Designing an antibody Fv against an actinomycete nucleoside 2-deoxyribosyltransferase

This site mixes acidic, basic and hydrophobic side chains across helices, a strand and several loops. The chemical problem is to cover that uneven surface while repaying the cost of stripping water from its polar groups. The target is a nucleoside 2-deoxyribosyltransferase from Actinomycetes, possibly one domain of it, and the binder is an antibody Fv. Nothing here is measured, as both the structures and the effects on binding come from computation.

Target: MVTLTICGSARHRAAIHQTGRLLGDAGFVVLTPPLHRIDELTAGQPAEAKELAWKGATFAHLNRIVKADVVFIVNPDGYLGSSTTLELGYAVALGKLVGAMMPDANELARGVLFDLVLHCKEVDLAVAELTNRLSPMAGKWPRT

Starting Fv: VH: QVQLQESGAEVMKPGASVKISCKATGYTSGSIYIEWVKQRPGHGLEWIGEIEIEEGSPYYNEKFKGKATFTADTSSNTAYMQLSSLTSEDSAVYYCARWQQGTKYWGQGTTLTVSS VL: DIELTQSPATLSVTPGDSVSLSCRASQSIRNNLHWYQQKSHESPRLLIKYATTLLSGIPSRFSGSGSGTDFTLSINSVETEDFGMYFCQQSKSIPLTFGGGTKLEIK

Predicted structure:
Amino acid sequence: MVTLTICGSARHRAAIHQTGRLLGDAGFVVLTPPLHRIDELTAGQPAEAKELAWKGATFAHLNRIVKADVVFIVNPDGYLGSSTTLELGYAVALGKLVGAMMPDANELARGVLFDLVLHCKEVDLAVAELTNRLSPMAGKWPRT
Amino acid sequence: QVQLQESGAEVMKPGASVKISCKATGYTSGSIYIEWVKQRPGHGLEWIGEIEIEEGSPYYNEKFKGKATFTADTSSNTAYMQLSSLTSEDSAVYYCARWQQGTKYWGQGTTLTVSS
Amino acid sequence: DIELTQSPATLSVTPGDSVSLSCRASQSIRNNLHWYQQKSHESPRLLIKYATTLLSGIPSRFSGSGSGTDFTLSINSVETEDFGMYFCQQSKSIPLTFGGGTKLEIK
């Protein structure tokens, strides 16, 4: 069974949510990023508490990337953001297969790191294409 | 196999609040999304919204914002829906539902009766 | 919101008849359409996902067709256990929406 970890900018939280639903519906094990705004959840807390919350959320999602067979970037407009860029670099360092909805809009240095670019701006089309490509290739990304 | 167990039927007075639970049991892996659906005689099925259990990230149908509030308890794999300021329009059967590995599972339904 | 219109509202048939139920979307939903059966006093049961994919354990007399805006659920040779309500649901856009239903009843 293929495990996918989704990454993407919070600006795309609706697309990330729908991608997670649709990939789960398709039979993948899907790990989704935190979609809550940590700043809102820690409003009124001391700086130390906010930093611990950010550290916890950040490492939790890095651990989801460790568990992944595939890391999938939800970037329907080609945008990644700084957190997603960090996660991309981590995935590449771990040798994960990296897929993206679209090419990177802003930097070739990020875009060349995508192993698979679907060229699909709509989530349902991207999920359908990803499902087609990954089913025959499930044995190529063993989970260890 | 996944099963969804809802809390029992409720009889409530207008203006009260009620909290309906939906417990997911059996095999669970990855992110868990629990949908909530309202069914009134003559009004068909209405999607209220959904919540992802671990992060507690709810999405509401705009029609139900302010009426329904979703929460979750990750340790028990239980989703909750609170309905506030009850009126007779809230009398219905409420279902929870979930996709898992290409299959759709439904709870048994919770009947809510709001009577003066 | 994407509106789903089901027709007819009621079908009265004799076991052995073949029927078609219509679901029409207010805008293209491609194949993001699902069909449910609901018998009296029971939860809905998924029959067909993504317009055409029959769920495991559902009799082969059920089939789905269509894409875009026009969708059909077909039942070849209706059996007595098939009577009840049938709903379509779209999953293309939030909020998810259901059709008003078609009642399949015995003549």
């Amino acid at each position: 069974m293929v495990t996918l970890t989704i990454c993407g900018s919070a600006r795309h939280r609706a697309a990330i949510h729908q991608t997670g639903r649709l990939l789960g519906d398709a039979g993948f094990v899907v790990l989704t990023p935190p979609l809550h705004r940590i700043d809102e959840l820690t409003a009124g807390q001391p700086a130390e508490a906010k930093e611990l919350a950010w550290k916890g959320a950040t490492f939790a999602h890095l651990n989801r990337i460790v568990k992944a067979d595939v890391v999938f970037i939800v970037n329907p407009d080609g945008y990644l953001g700084s957190s997603t860029t960090l996660e991309l670099g981590y995935a590449v360092a771990l040798g994960k297969l990296v897929g993206a909805m679209m090419p990177d809009a802003n930097e070739l240095a990020r875009g060349v790191l995508f192993d698979l670019v679907l060229h699909c701006k709509e989530v349902d089309l991207a999920v359908a294409e990803l499902t087609n490509r990954l089913s025959p290739m499930a044995g190529k990304w063993p989970r260890t | 196999q996944v099963q969804l167990q809802e809390s029992g039927a409720e009889v409530m007075k207008p203006g009260a609040s009620v909290k309906i639970s939906c417990k997911a049991t059996g095999y669970t892996s990855g992110s868990i999304y629990i949908e909530w659906v309202k069914q009134r005689p003559g009004h068909g099925l209405e999607w209220i919204g959904e919540i992802e259990i671990e992060e507690g990230s709810p999405y509401y149908n705009e029609k139900f914002k302010g009426k329904a509030t979703f929460t979750a308890d990750t340790s028990s794999n239980t989703a909750y829906m609170q309905l506030s300021s009850l009126t007779s329009e809230d009398s219905a059967v409420y279902y929870c539902a979930r996709w898992q590995q290409g299959t759709k599972y439904w709870g048994q339904g919770t009947t809510l009766t709001v009577s003066s | 919101d994407i509106e789903l219109t089901q027709s007819p509202a009621t079908l009265s048939v004799t076991p052995g008849d073949s029927v078609s139920l219509s679901c029409r979307a207010s805008q293209s939903i491609r194949n993001n359409l699902h069909w449910y059966q609901q018998k009296s006093h029971e939860s809905p049961r998924l029959l067909i996902k993504y317009a055409t994919t029959l769920l495991s354990g559902i009799p082969s007399r059920f089939s789905g067709s269509g894409s875009g805006t026009d969708f059909t659920l077909s039942i070849n040779s209706v059996e007595t256990e098939d009577f009840g309500m049938y709903f379509c649901q779209q999953s293309k856009s939030i909020p998810l929406t259901f059709g008003g239903g078609t009642k399949l009843e015995i003549k």

H: and L: mark the binder's heavy and light chains, and residues without a prefix belong to the target. Numbering runs sequentially along each chain. Each step is compared with the parent sequence, meaning the best design up to that point.

Step 1. H:G102Y is predicted to weaken binding. In the parent sequence, H:Gly102 of CDR-H3 makes a backbone-to-backbone hydrogen bond with Asp25. With tyrosine, the complex cannot be placed reliably. A backbone lying this close to the target may leave too little room for an aromatic ring, so glycine stays.

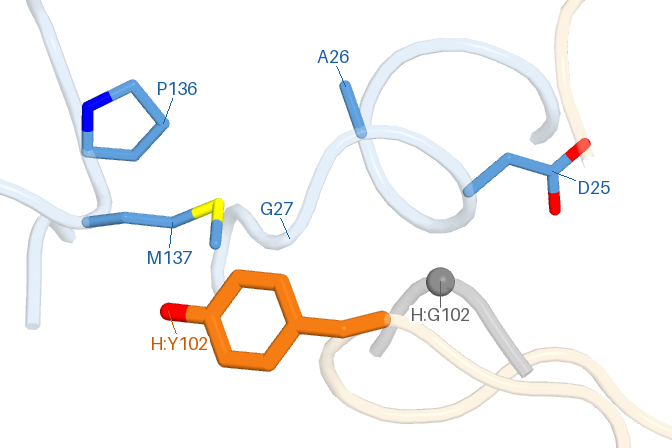
H:G102Y near Asp25, Ala26 and Gly27, with the old side chain in gray, the new one in orange and target residues in blue. The close-ups each come from a single predicted structure, whose polar contacts are dashed; the text counts only contacts that most of the models share.

Step 2. H:G56T is predicted to be harmless, but brings no gain. The backbone of H:Gly56, in CDR-H2, hydrogen-bonds to His36, whereas threonine makes no lasting contact with the target. That bond appears dispensable in this setting. The parent sequence is unchanged.

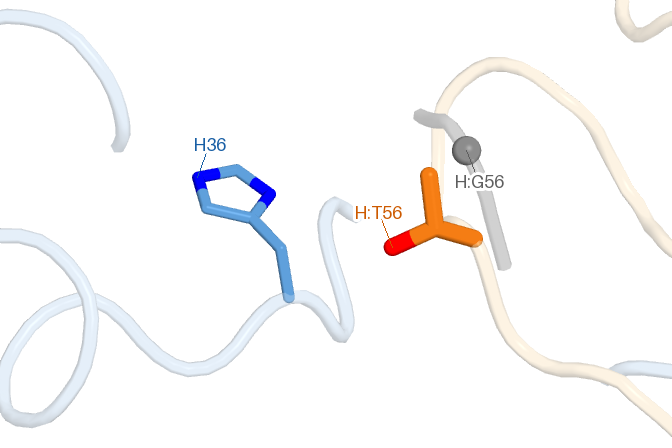
H:G56T beside His36.

Step 3. For L:I94V, the predicted effect is negative. L:Ile94 in CDR-L3 has no persistent target contact at this stage, yet removing a single methyl group leaves the binding geometry uncertain. The contacts do not explain the result, and isoleucine is retained.

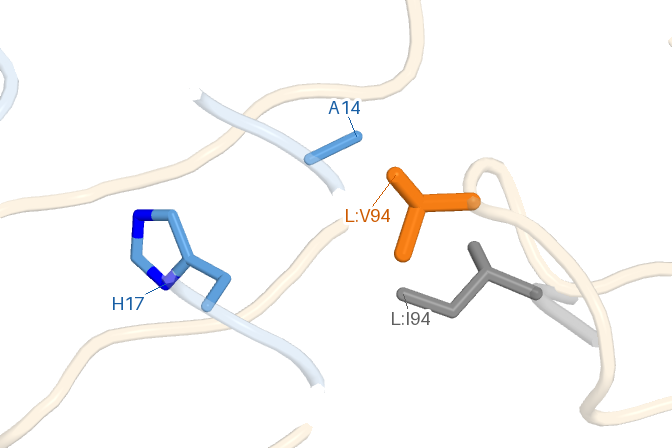
L:I94V near Ala14 and His17.

Step 4. L:R30K is predicted to impair binding. L:Arg30 in CDR-L1 forms salt bridges with both Glu122 and Asp124 and rests against Leu125, while the lysine variant has no dependable bound arrangement. Lysine keeps the charge, so the likely loss is the broad, flat guanidinium group, which can engage two carboxylates more easily than a single amino group. Arginine stays.

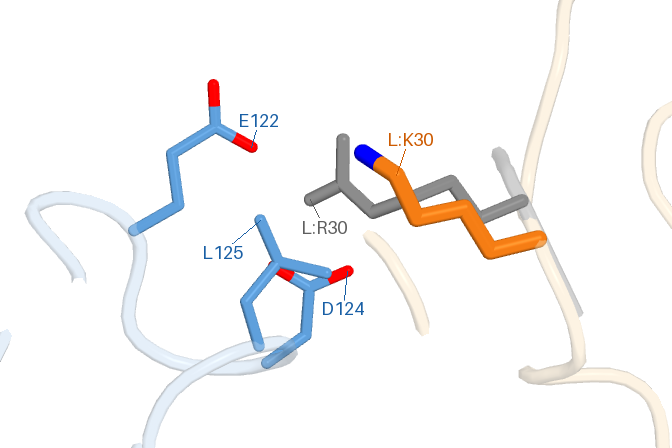
L:R30K with Glu122, Asp124 and Leu125.

Step 5. H:G30P is predicted to diminish binding. H:Gly30 in CDR-H1 only grazes Val29, Val30 and Leu31, and with proline the Fv finds no convincing position. Proline restricts the backbone, which could disturb neighboring H:Ser31 and its hydrogen bonds to Val30 and Thr32. The mutation is dropped.

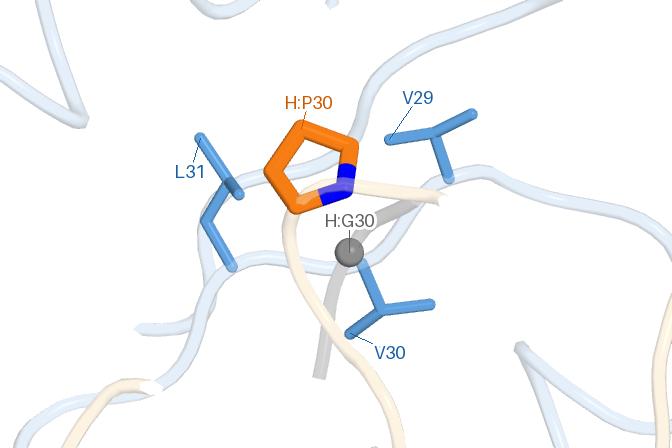
H:G30P alongside Val29, Val30 and Leu31.

Step 6. H:E50L is predicted to be harmful. H:Glu50 in CDR-H2 lies against His17 and Arg21, hydrogen-bonding to the first and forming a salt bridge with the second. The leucine variant gives no trustworthy complex. Leucine has similar bulk but can supply neither polar interaction, which probably leaves these target side chains poorly satisfied. Glutamate is kept.

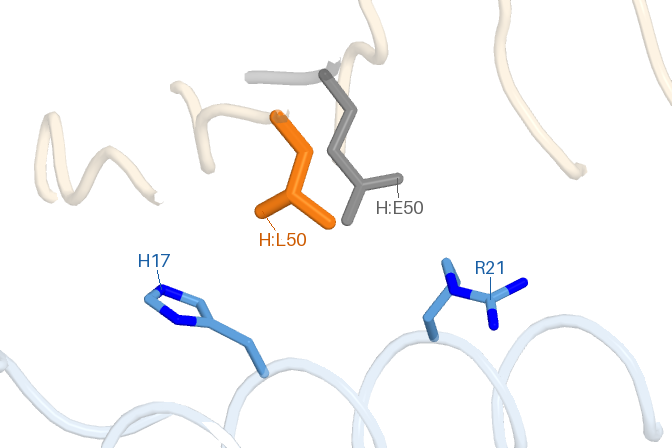
H:E50L facing His17 and Arg21.

Step 7. H:S57E is predicted to strengthen binding. H:Ser57 in CDR-H2 offers a hydrogen bond to His36. Glutamate trades this for a salt bridge with Arg13 and packing against Leu35. The longer side chain plausibly helps by reaching a positive charge while laying its methylene groups on a hydrophobic neighbor. This becomes the parent sequence.

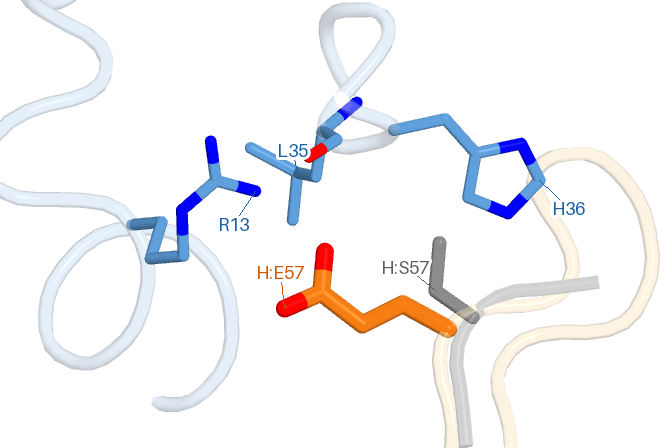
H:S57E among Arg13, Leu35 and His36.

Step 8. H:G102Y + L:Y50M is predicted to weaken binding severely. In the current parent sequence, H:Gly102 skims Gly24, Asp25 and Gly27, and L:Tyr50 in CDR-L2 lightly touches Leu22 and Asp25. The double mutant cannot be positioned with confidence. H:G102Y is already unfavorable alone in step 1, but the background has changed, so the share due to methionine is unknown. Neither mutation is kept.

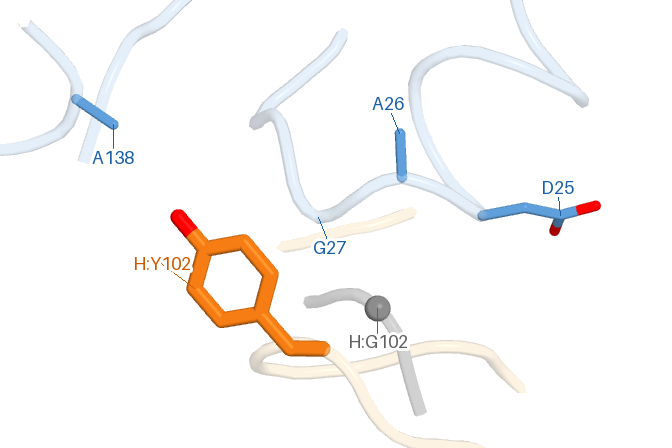
H:G102Y near Asp25, Ala26, Gly27 and Ala138.

Step 9. The predicted effect of H:Y33W + L:L96T is strongly negative. H:Tyr33 in CDR-H1 sits against His17, Gly20 and Arg21, and L:Leu96 in CDR-L3 just reaches Arg21. No reliable complex emerges after the change. Tryptophan may be too large for that helix face, or threonine may remove hydrophobic support beside Arg21, and this step cannot separate the two. Both are discarded.

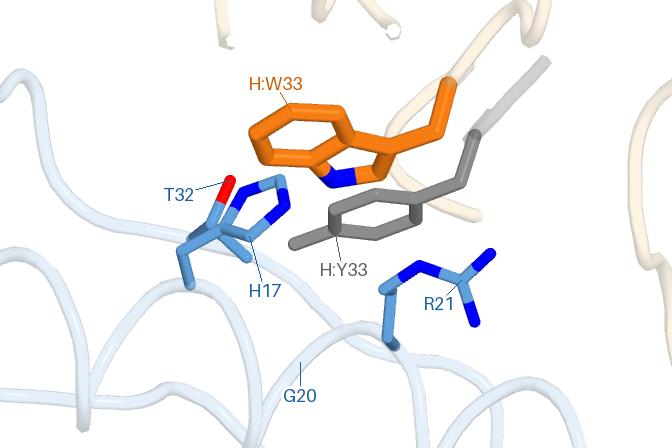
H:Y33W with His17, Gly20, Arg21 and Thr32.

Step 10. H:G30I + H:Y59R is predicted to impair binding greatly. H:Gly30 again has only glancing contact with Val29, Val30 and Leu31. H:Tyr59 in CDR-H2 hydrogen-bonds to the backbone of Arg13 and covers Ala14 and His17. The variant's placement is unresolved. Arginine would bring positive charge near Arg13, while isoleucine, like proline, may not suit a turn built around glycine. Either could be responsible, and the parent sequence stands.

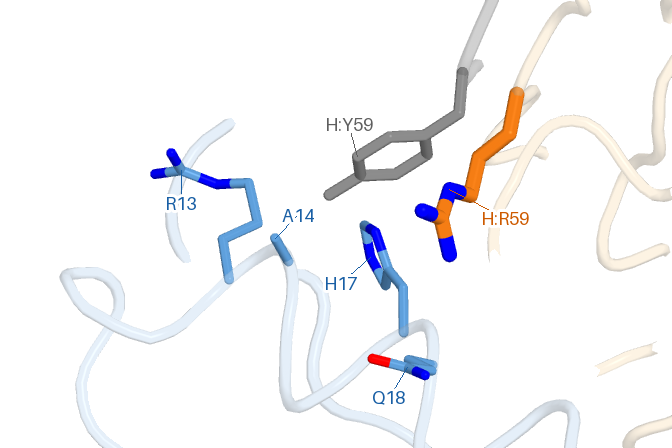
H:Y59R near Arg13, Ala14, His17 and Gln18.

Step 11. L:N32Y + L:S91T is predicted to boost binding. L:Asn32 in CDR-L1 hydrogen-bonds to Asp124, whereas tyrosine bonds to that residue's backbone and packs against both it and Leu22. In CDR-L3, L:Ser91 hardly reaches Gln18 and Arg21, but threonine makes a hydrogen bond to Arg21 through its own backbone. The salt bridge from L:Lys92 to Glu122 is lost. Covering more surface while keeping a polar anchor seems to outweigh that loss, though neither mutation can be credited alone. Both enter the parent sequence.

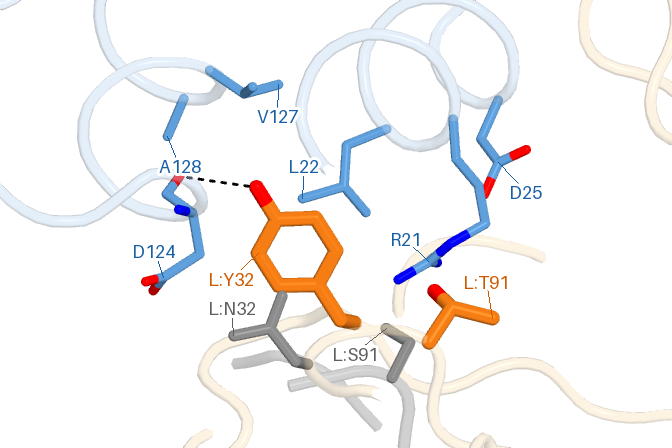
L:N32Y + L:S91T with Arg21, Leu22, Asp25 and Asp124.

Step 12. L:R30Q + L:Y50V is predicted to be very harmful. Beforehand, L:Arg30 pairs with Asp124 and leans on Leu125, and L:Tyr50 now hydrogen-bonds to the backbone of Asp25 and Ala26. Afterward, there is no credible bound geometry. Glutamine removes the charge and valine removes the ring and its hydroxyl, so both losses could matter. The result fits the sensitivity of L:Arg30 in step 4, and both mutations are rejected.

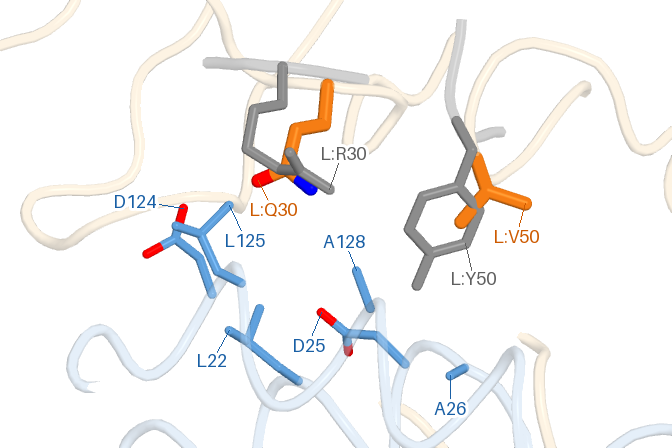
L:R30Q + L:Y50V near Asp25, Ala26, Asp124 and Leu125.

Step 13. For H:G102A, the predicted effect is roughly neutral. Glycine brushes Asp25 and Gly27, and alanine adds only a faint contact with Ala26. Elsewhere, H:Glu55 stops packing against Arg64. Taken with the tyrosine variants, this suggests room for a methyl group but not for a ring. With nothing gained, glycine remains.

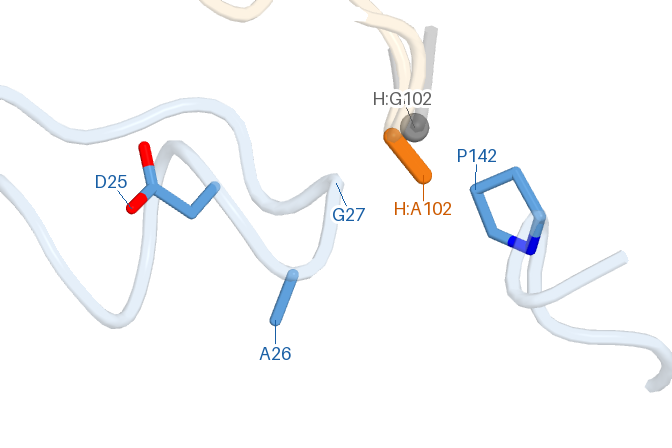
H:G102A beside Asp25, Ala26 and Gly27.

Step 14. H:P58A + L:L55E is predicted to be helpful. Neither position, in CDR-H2 and CDR-L2 respectively, holds a consistent target contact before or after. H:Glu57 gains packing against His17, while H:Ser31 loses a hydrogen bond to the Thr32 backbone, H:Trp99 loses one to Asp25, and H:Glu55 loses its packing with Arg64. These shifts do not account for the gain. Removing proline might let CDR-H2 settle differently, but neither mutation is tested alone. Both are carried forward.

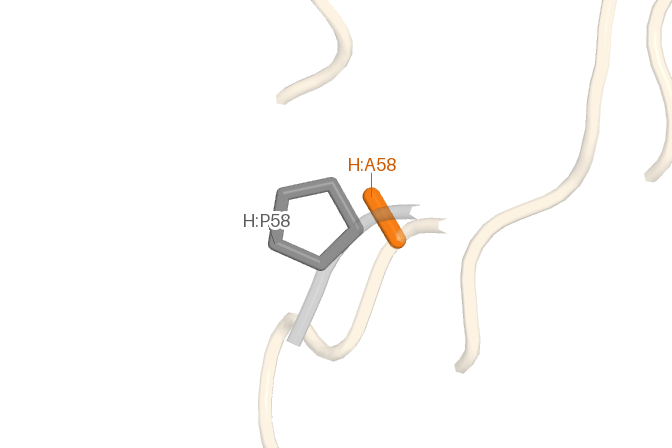
H:P58A, with no target residue close enough to be drawn.

Step 15. H:E55K is predicted to improve binding. H:Glu55 in CDR-H2 lies against Pro33 and Pro34, and its backbone hydrogen-bonds to Arg37. Lysine keeps the proline contacts, adds packing against Arg64, and hydrogen-bonds to both the side chain and backbone of Thr32. H:Glu57 also gains packing with Pro34 and hydrogen bonds to the backbone of Leu35 and His36, while H:Ser31 gives up its bonds to Val30 and Thr32. Lysine's reach and donor group apparently outweigh the like charge on Arg64, perhaps helped by a salt bridge between Arg64 and neighboring H:Glu54. The mutation is kept.

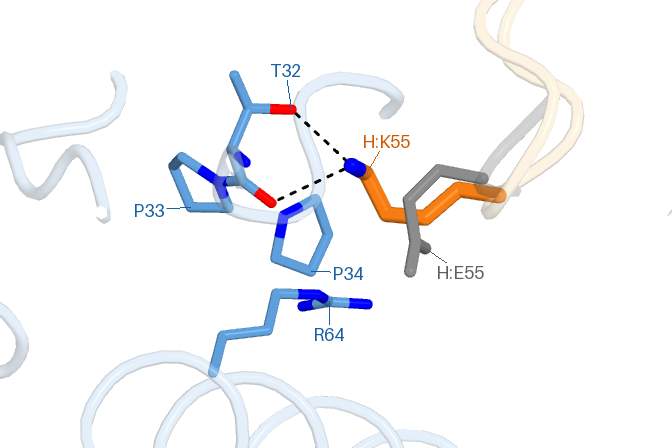
H:E55K with Thr32, Pro33, Pro34 and Arg64, shown with the old binder laid onto the new pose.

The best design overall is the product of step 15, carrying H:E55K + H:S57E + H:P58A + L:N32Y + L:L55E + L:S91T. It is predicted to bind far better than the starting Fv, and its interface is modelled with confidence.

Final Fv: VH: QVQLQESGAEVMKPGASVKISCKATGYTSGSIYIEWVKQRPGHGLEWIGEIEIEKGEAYYNEKFKGKATFTADTSSNTAYMQLSSLTSEDSAVYYCARWQQGTKYWGQGTTLTVSS VL: DIELTQSPATLSVTPGDSVSLSCRASQSIRNYLHWYQQKSHESPRLLIKYATTLESGIPSRFSGSGSGTDFTLSINSVETEDFGMYFCQQTKSIPLTFGGGTKLEIK

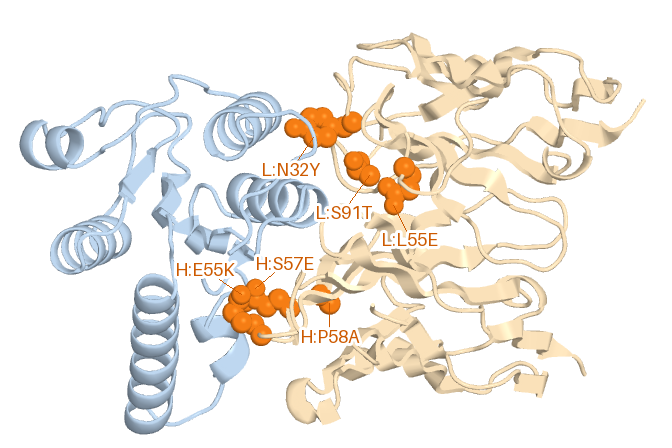
The whole final complex, with the target in pale blue, the binder in pale orange and the side chains that differ from the start as orange spheres.

So what does this target want? On the helix bearing His17 and Arg21, the predictions favor a polar partner surrounded by aromatic and hydrophobic packing. H:Glu50 hydrogen-bonds to His17, with H:Tyr33, H:Tyr59 and L:Ile94 covering the helix, the last now touching both His17 and Arg21. The backbones of L:Thr91 and L:Lys92 also bond to Arg21, and H:Trp99 engages Asp25 farther along.

At Glu122 and Asp124, the predictions favor L:Arg30 even over lysine. Beside it, L:Tyr32 covers Leu22 and Asp124, having arrived together with L:Thr91. Along the loop from Thr32 to His36, they favor long side chains that both pack and hydrogen-bond, namely H:Lys55 and H:Glu57, with acidic H:Glu54 next to Arg64. H:Glu57 no longer shows its Arg13 salt bridge, so the contact that accompanies a gain need not last.

The predictions argue against a large ring at H:102, proline at H:30, leucine in place of H:Glu50, and trimming L:Ile94 to valine. Replacing H:Tyr33, H:Tyr59, L:Tyr50 or L:Leu96 also looks risky, although that evidence comes only from paired mutations.